Nanobody mutants against an archaeal Mrr-like domain protein

Target, restriction system protein Mrr-like N-terminal domain-containing protein from Archaea: MPRDNEVKLIAKLLLERLANMDKWGGAHSELKRVAKSLPLYIRETAKGKKQINQAVKLLLNQRFLLMKPSTGEWHVSLNPSMKKEIMDFIEENDKEDYKI

Starting nanobody, numbered sequentially along its chain: QVQLQESGGGLVQAGGSLRLSCAASGNTDLIIIMGWYRQAPGKERELVASIILDSTTYYADSVKGRFTISRDNAKNTVYLQMNSLKPEDTAVYYCAAEEFSGSGISFKDEEAYDYWGQGTQVTVSS

All structures here are predicted, and each binding outcome is computed from them rather than measured.

1. Relative to the starting baseline, swapping lysine 108 to leucine makes the nanobody an equivalent binder in the prediction. Both residues rest against the target's loop residue Gly72 from CDR3, so that contact does not seem to need a positive charge. Binder Ile32 also picks up target Lys57, to no evident benefit. Lys108 stays.

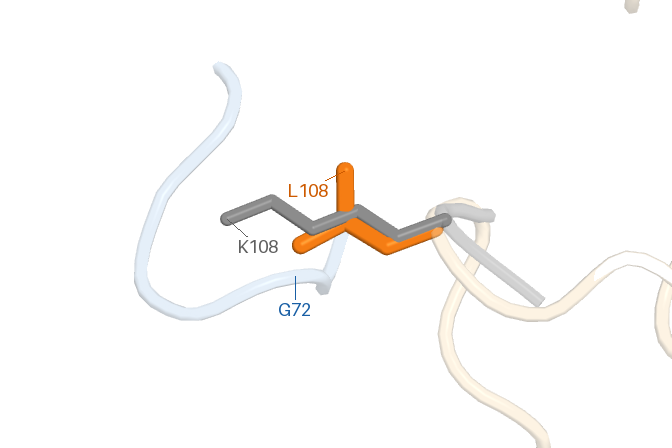
Lysine 108 to leucine beside target Gly72, with the old side chain gray, the new one orange and the target blue. Dashes in these pictures mark polar contacts in a single prediction; the text follows the consensus of the predictions, so the two can differ.

2. Glycine 102 to alanine leaves an equally good predicted binder. In CDR3, glycine only grazes target Lys32, and alanine adds faint contact with target Ala35 and Ile52, while binder Ile32 slips off target Asn53. The extra methyl group probably buries too little surface to matter, and the baseline is unchanged.

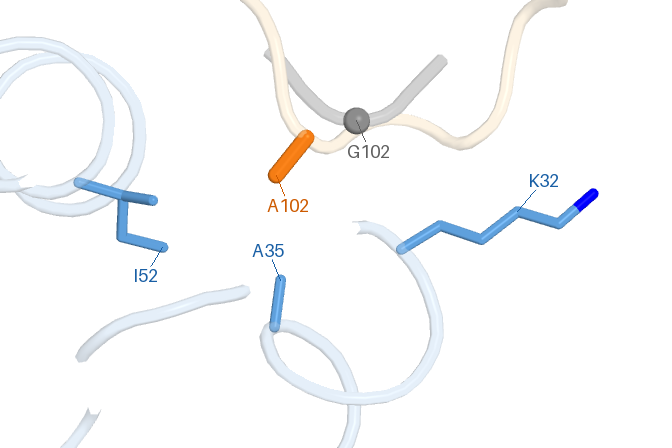
Glycine 102 to alanine, with target Lys32, Ala35 and Ile52.

3. Phenylalanine 100 to tyrosine: computed binding holds steady versus the baseline. The CDR3 phenylalanine lies against target Leu31, whereas the more polar tyrosine only brushes target Lys49 and Asn53. Binder Tyr58 gains contact with target Trp74 as binder Thr56 loses target Met67, so gains and losses may cancel. The swap is not kept.

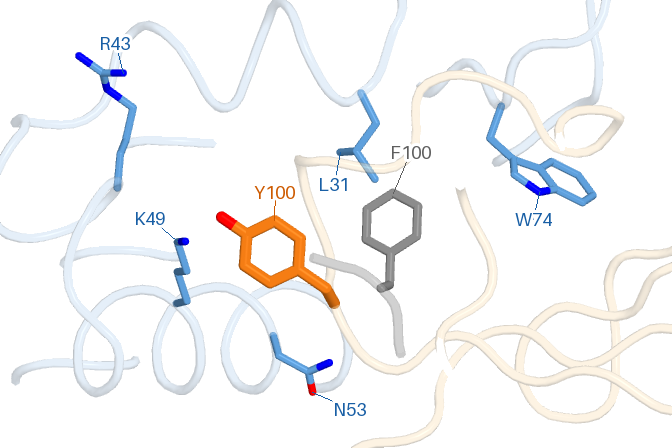
Phenylalanine 100 to tyrosine among target Leu31, Arg43, Lys49, Asn53 and Trp74.

4. Following the swap of isoleucine 32 to tyrosine, the nanobody is expected to bind less tightly. This CDR1 isoleucine sits against Asn53 on a target helix. The mutant cannot be placed reliably, so its contacts are unknown, though a long aromatic side chain may be too bulky here. Ile32 is retained.

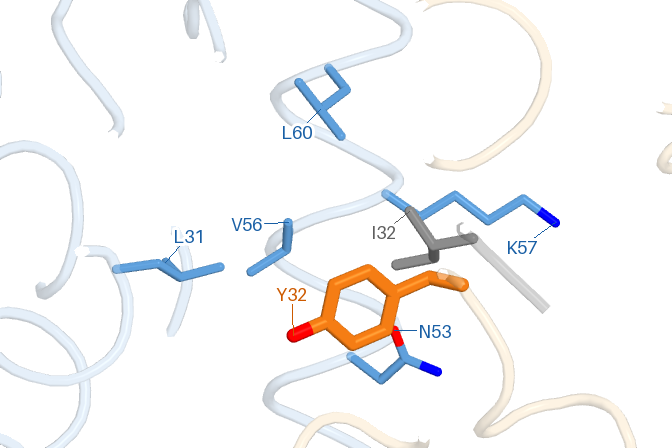
Isoleucine 32 to tyrosine near target Asn53, Val56, Lys57 and Leu60.

5. What phenylalanine 107 to arginine does to predicted binding is reduce it. The CDR3 phenylalanine nestles among target Pro69, Gly72, Glu73 and Trp74, with a hydrogen bond between its backbone and that of Gly72. The mutant has no dependable bound arrangement. A flexible, charged side chain is probably a poor substitute for a ring against proline and tryptophan, and Phe107 stays.

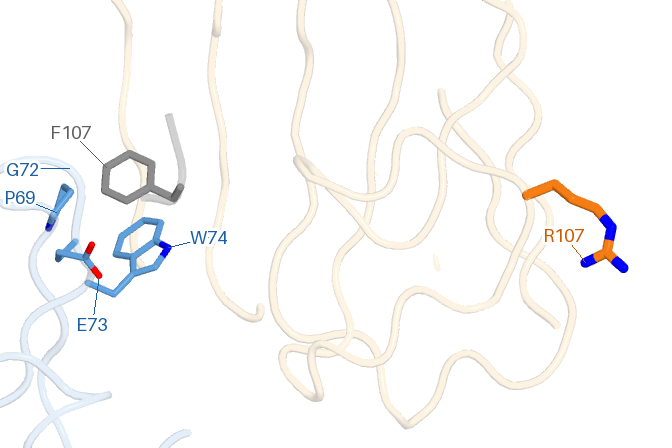
Phenylalanine 107 to arginine, with the mutant laid onto the baseline pose beside target Pro69, Gly72, Glu73 and Trp74.

6. In this model, serine 55 to tyrosine appears to leave the nanobody no better or worse at binding. The CDR2 serine hardly reaches target Arg63. Tyrosine leans on that arginine and hydrogen bonds both to it and to the backbone of target Leu60. These added contacts do not explain the flat result, and the swap is dropped.

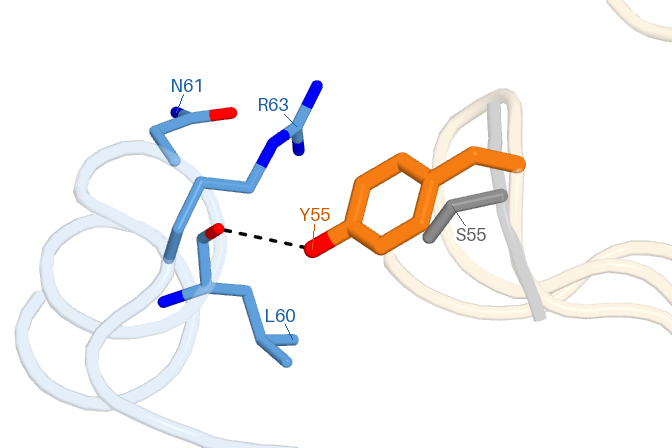
Serine 55 to tyrosine, with target Leu60, Asn61 and Arg63.

7. Relative to the baseline, isoleucine 33 to threonine makes the nanobody a better predicted binder. Both side chains touch target Trp74 from CDR1, but threonine also hydrogen bonds to it. The pose shifts: binder Ser50 meets Trp74, binder Ile105 meets both Trp74 and target Leu31, and binder Phe100 leaves Leu31. A small hydroxyl-bearing residue plausibly suits tryptophan, which offers a ring NH as well as a nonpolar face. This mutant becomes the baseline.

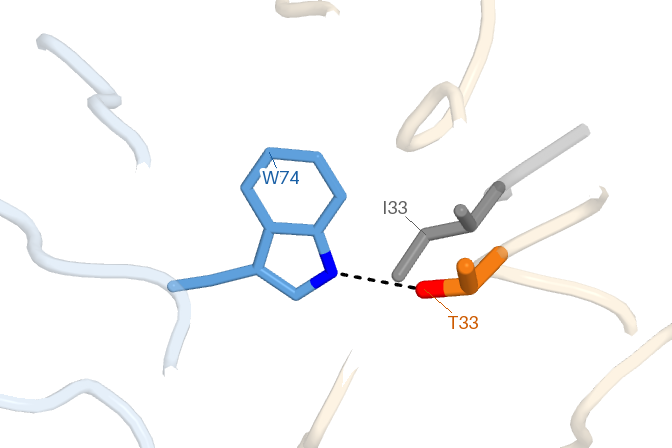
Isoleucine 33 to threonine beside target Trp74.

8. Glycine 104 to alanine leaves an equally good binder in the model. The CDR3 glycine now only skims target Lys32, and alanine makes no consistent contact with the target. Little seems to depend on a methyl group here, so Gly104 remains.

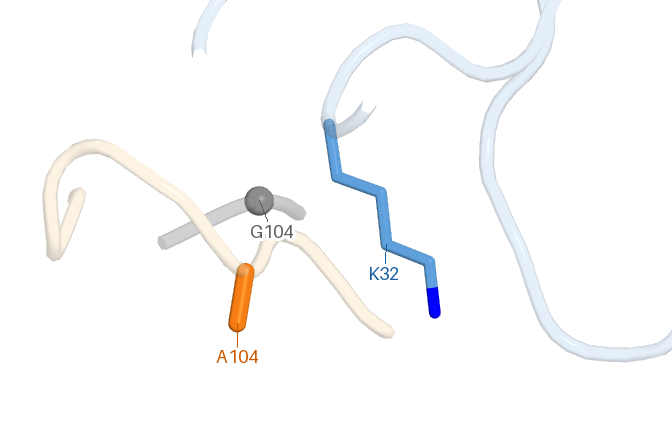
Glycine 104 to alanine near target Lys32.

9. Aspartate 29 to glycine with threonine 33 to isoleucine: predicted binding deteriorates versus the baseline. In CDR1, Gly29 trades a faint contact with target Asn53 for a backbone hydrogen bond to target Lys57, while Ile33 still touches target Trp74 but cannot hydrogen bond to it. Binder Ile105 leaves target Leu31 and Trp74, and binder Phe100 returns to Leu31. This largely reverses mutant 7, making the loss of Thr33 the likely cause, although Gly29 is not tested alone. Neither swap is kept.

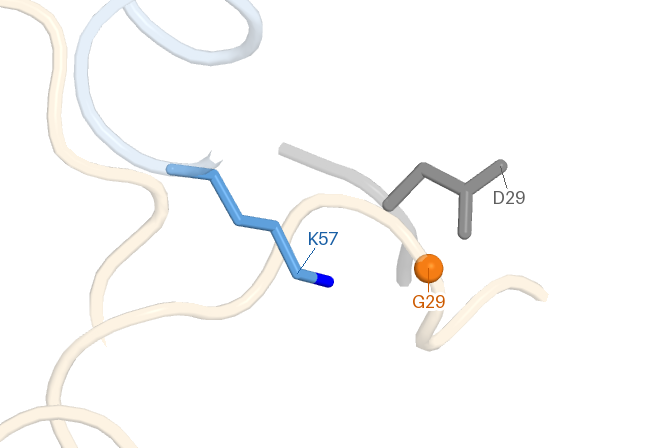
Aspartate 29 to glycine, with target Lys57.

10. Following serine 50 to aspartate, the nanobody is predicted to bind far less tightly. The CDR2 serine lies against target Trp74, and no trustworthy complex emerges for the mutant. Burying a carboxylate beside that largely nonpolar ring is probably costly, since it must shed its water. The baseline keeps Ser50.

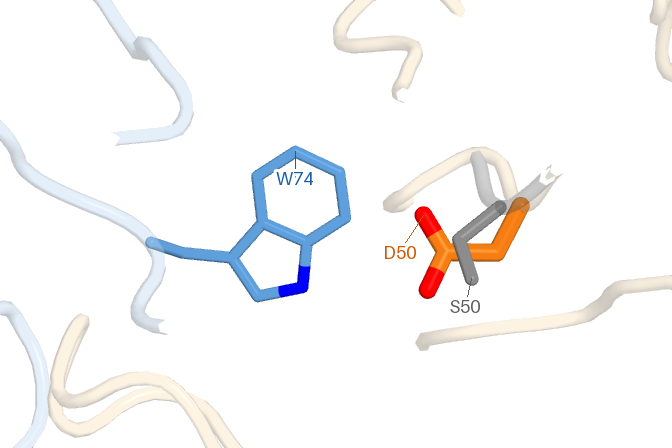
Serine 50 to aspartate, with the mutant laid onto the baseline pose beside target Trp74.

11. What lysine 108 to proline does to computed binding is reduce it sharply. Lysine touches target Gly72, while the mutant's placement is uncertain. Since leucine is tolerated in mutant 1, the lost charge is an unlikely cause. Proline restricts the backbone and removes its NH, which may distort CDR3 next to binder Phe107. The swap is discarded.

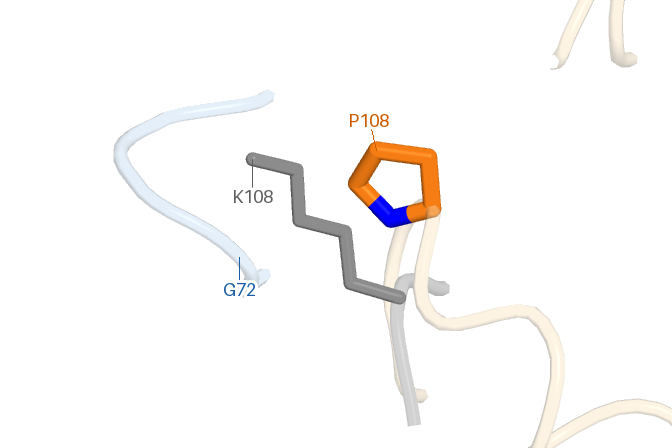
Lysine 108 to proline beside target Gly72.

12. In this model, leucine 53 to glutamate with tyrosine 58 to leucine appears to leave the nanobody far worse at binding. In the baseline CDR2, Leu53 rests on target Lys57 and Tyr58 on target Pro69. The mutant finds no convincing fit, even though glutamate could in principle pair with lysine. Lost nonpolar packing at either site might be responsible, but the two swaps cannot be separated and both are dropped.

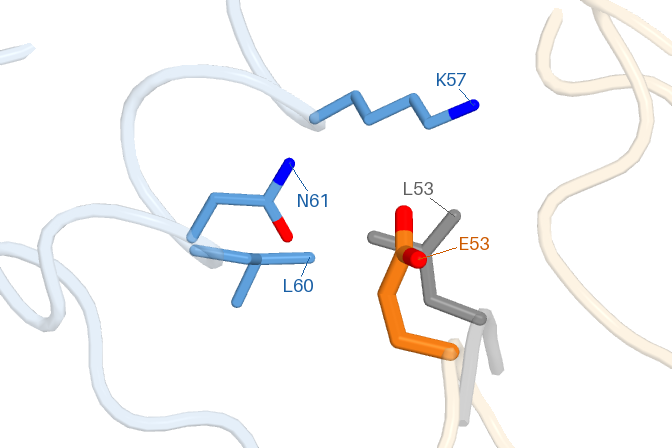
Leucine 53 to glutamate, with target Lys57, Leu60 and Asn61.

13. Relative to the baseline, isoleucine 52 to valine makes the nanobody a poorer predicted binder. This CDR2 isoleucine fits against the target's strand residues Met67 and Trp74. The mutant's contacts are unresolved, but valine is one carbon smaller and may leave a gap in this hydrophobic patch. The binder keeps Ile52.

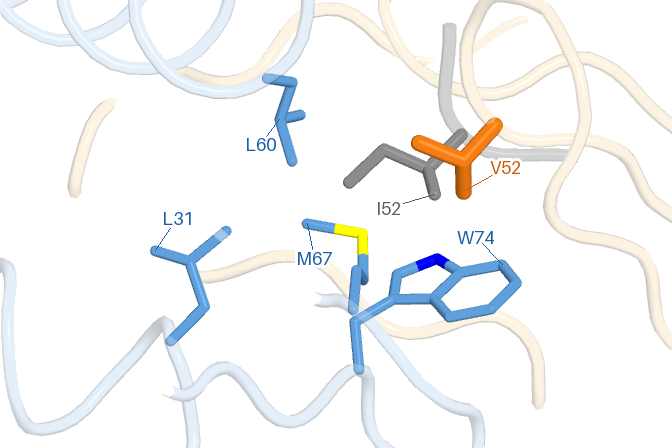
Isoleucine 52 to valine among target Leu31, Leu60, Met67 and Trp74.

14. Threonine 33 to tyrosine leaves a much weaker binder in the prediction. Threonine both touches and hydrogen bonds to target Trp74, whereas the tyrosine mutant has no reliable position on the target. Tyrosine also has a hydroxyl, but on a ring that is probably too large for the site. Taken with isoleucine, this suggests that both size and polarity matter, and Thr33 stays.

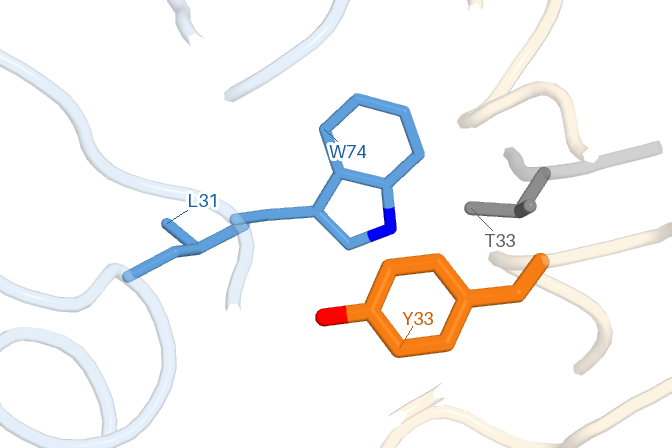
Threonine 33 to tyrosine, with target Leu31 and Trp74.

15. Serine 101 to leucine with isoleucine 105 to phenylalanine: predicted binding improves greatly over the baseline. In CDR3, position 101 gives up a backbone hydrogen bond to target Lys49 and settles against target Ala35, Lys36 and Arg43, whose aliphatic portions plausibly suit leucine. Position 105 exchanges packing against target Leu31 and Trp74 for a backbone hydrogen bond to target Lys32. Binder Glu98 also gains a salt bridge with Lys32, and binder Ser106 closes onto target Gly72. This mutant alone cannot apportion the credit, and both swaps enter the baseline.

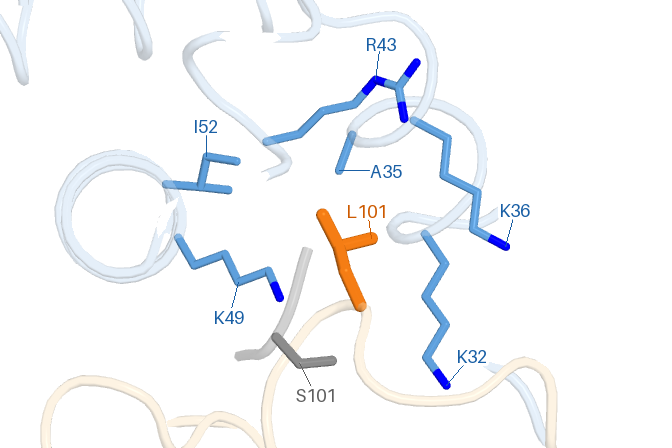
Serine 101 to leucine near target Ala35, Lys36, Arg43 and Lys49.

16. Following phenylalanine 100 to leucine, the nanobody is expected to bind more tightly. In the current baseline, Phe100 contacts target Leu31, Ala35 and Ile52. Leucine keeps the first two and adds target Lys32, through both packing and a backbone hydrogen bond. Binder Gly104 replaces Phe105 as another backbone partner of Lys32, and binder Ser106 loses its packing against target Gly72. The smaller side chain may let CDR3 sit closer to the helix than either aromatic ring allows. Leu100 is carried forward.

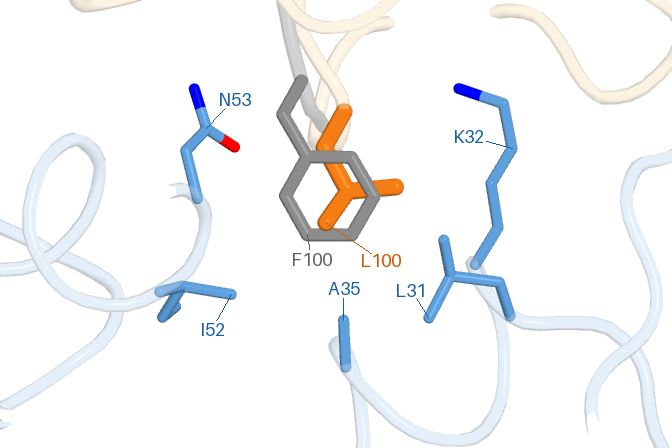
Phenylalanine 100 to leucine among target Leu31, Lys32, Ala35 and Ile52.

17. What leucine 101 to serine does to modelled binding is reduce it. Leucine covers target Ala35, Lys36 and Arg43, while serine scarcely reaches target Arg43 and Lys49. Hydrogen bonds from binder Leu100 to target Lys32 and from binder Asn27 to target Lys50 also disappear. This reversal isolates Leu101 as a contributor, probably through packing that steadies the loop, but leaves the role of binder Phe105 open. Leu101 stays.

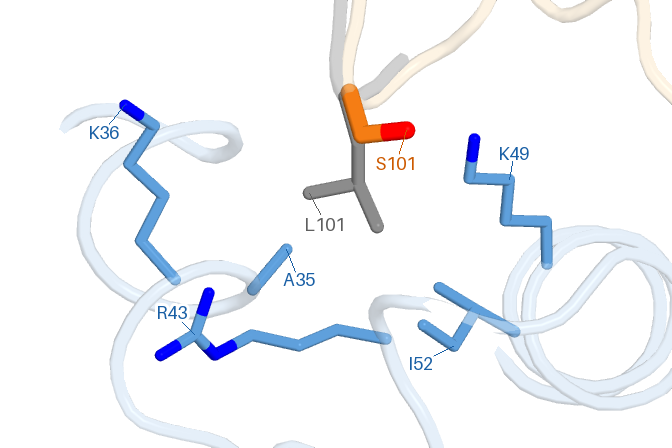
Leucine 101 to serine, with target Ala35, Lys36, Arg43 and Lys49.

18. In this model, threonine 56 to serine appears to leave binding no better or worse. Either CDR2 residue lies against target Met67 and Trp74, so threonine's methyl group seems dispensable. The baseline retains Thr56.

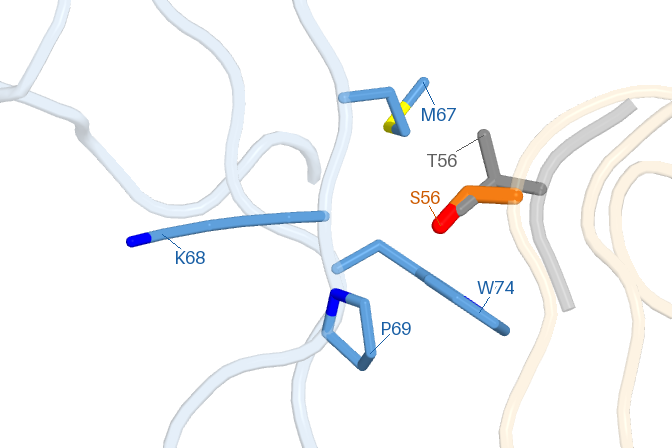
Threonine 56 to serine near target Met67, Lys68, Pro69 and Trp74.

19. Relative to the baseline, phenylalanine 107 to lysine makes the nanobody a poorer predicted binder. Lysine holds none of phenylalanine's contacts with target Pro69, Gly72, Glu73 and Trp74. Among other losses, binder Ser50 parts from Trp74. Binder Asp29 gains a salt bridge with target Lys50 and binder Tyr58 reaches target Ser70 and Thr71, but these apparently do not compensate. As with arginine, a flexible cation seems ill suited to this site, and Phe107 is kept.

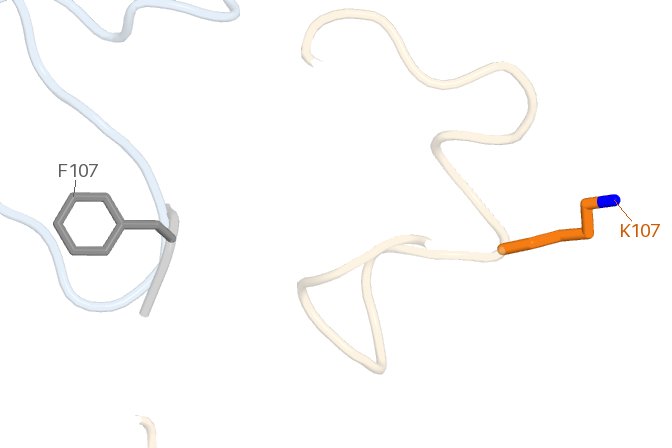
Phenylalanine 107 to lysine, with the old binder laid onto the new pose and no target residue near enough to draw.

The best design is mutant 16, which is predicted to bind far better than the starting nanobody and has a confidently modelled interface. It carries isoleucine 33 to threonine, phenylalanine 100 to leucine, serine 101 to leucine and isoleucine 105 to phenylalanine.

Final nanobody: QVQLQESGGGLVQAGGSLRLSCAASGNTDLIITMGWYRQAPGKERELVASIILDSTTYYADSVKGRFTISRDNAKNTVYLQMNSLKPEDTAVYYCAAEELLGSGFSFKDEEAYDYWGQGTQVTVSS

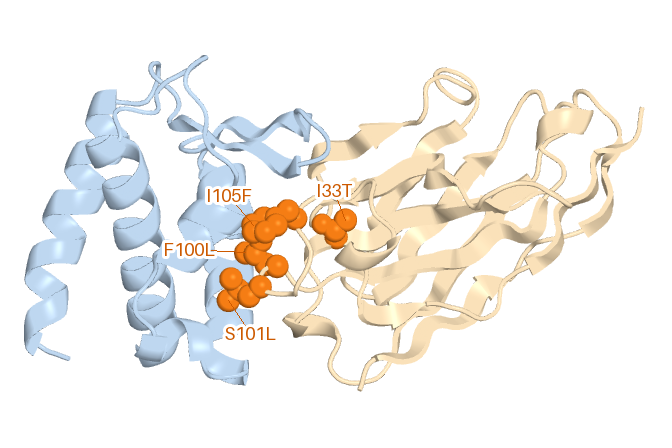
The whole final complex, with the target pale blue, the binder pale orange and the side chains that differ from the start as orange spheres.

The predictions favor a binder that fits closely around target Trp74. On the binder, that means a compact hydrogen-bonding threonine at 33, a small neutral serine at 50, the full bulk of isoleucine at 52, and phenylalanine at 107 reaching to target Pro69 and Gly72. Either threonine or serine serves at 56.

Along the target helix bearing Leu31, Lys32, Ala35 and Lys36, they favor leucines at binder positions 100 and 101, with Lys32 engaged by binder Glu98 and the CDR3 backbone. Binder Ile32, Leu53 and Tyr58 also appear worth preserving, although the last two are only changed together.

The predictions disfavor tyrosine at binder position 32 or 33, negative charge at 50, positive charge at 107 and proline at 108. Extra bulk at 55, 102 or 104 brings no computed gain, even where it adds hydrogen bonds.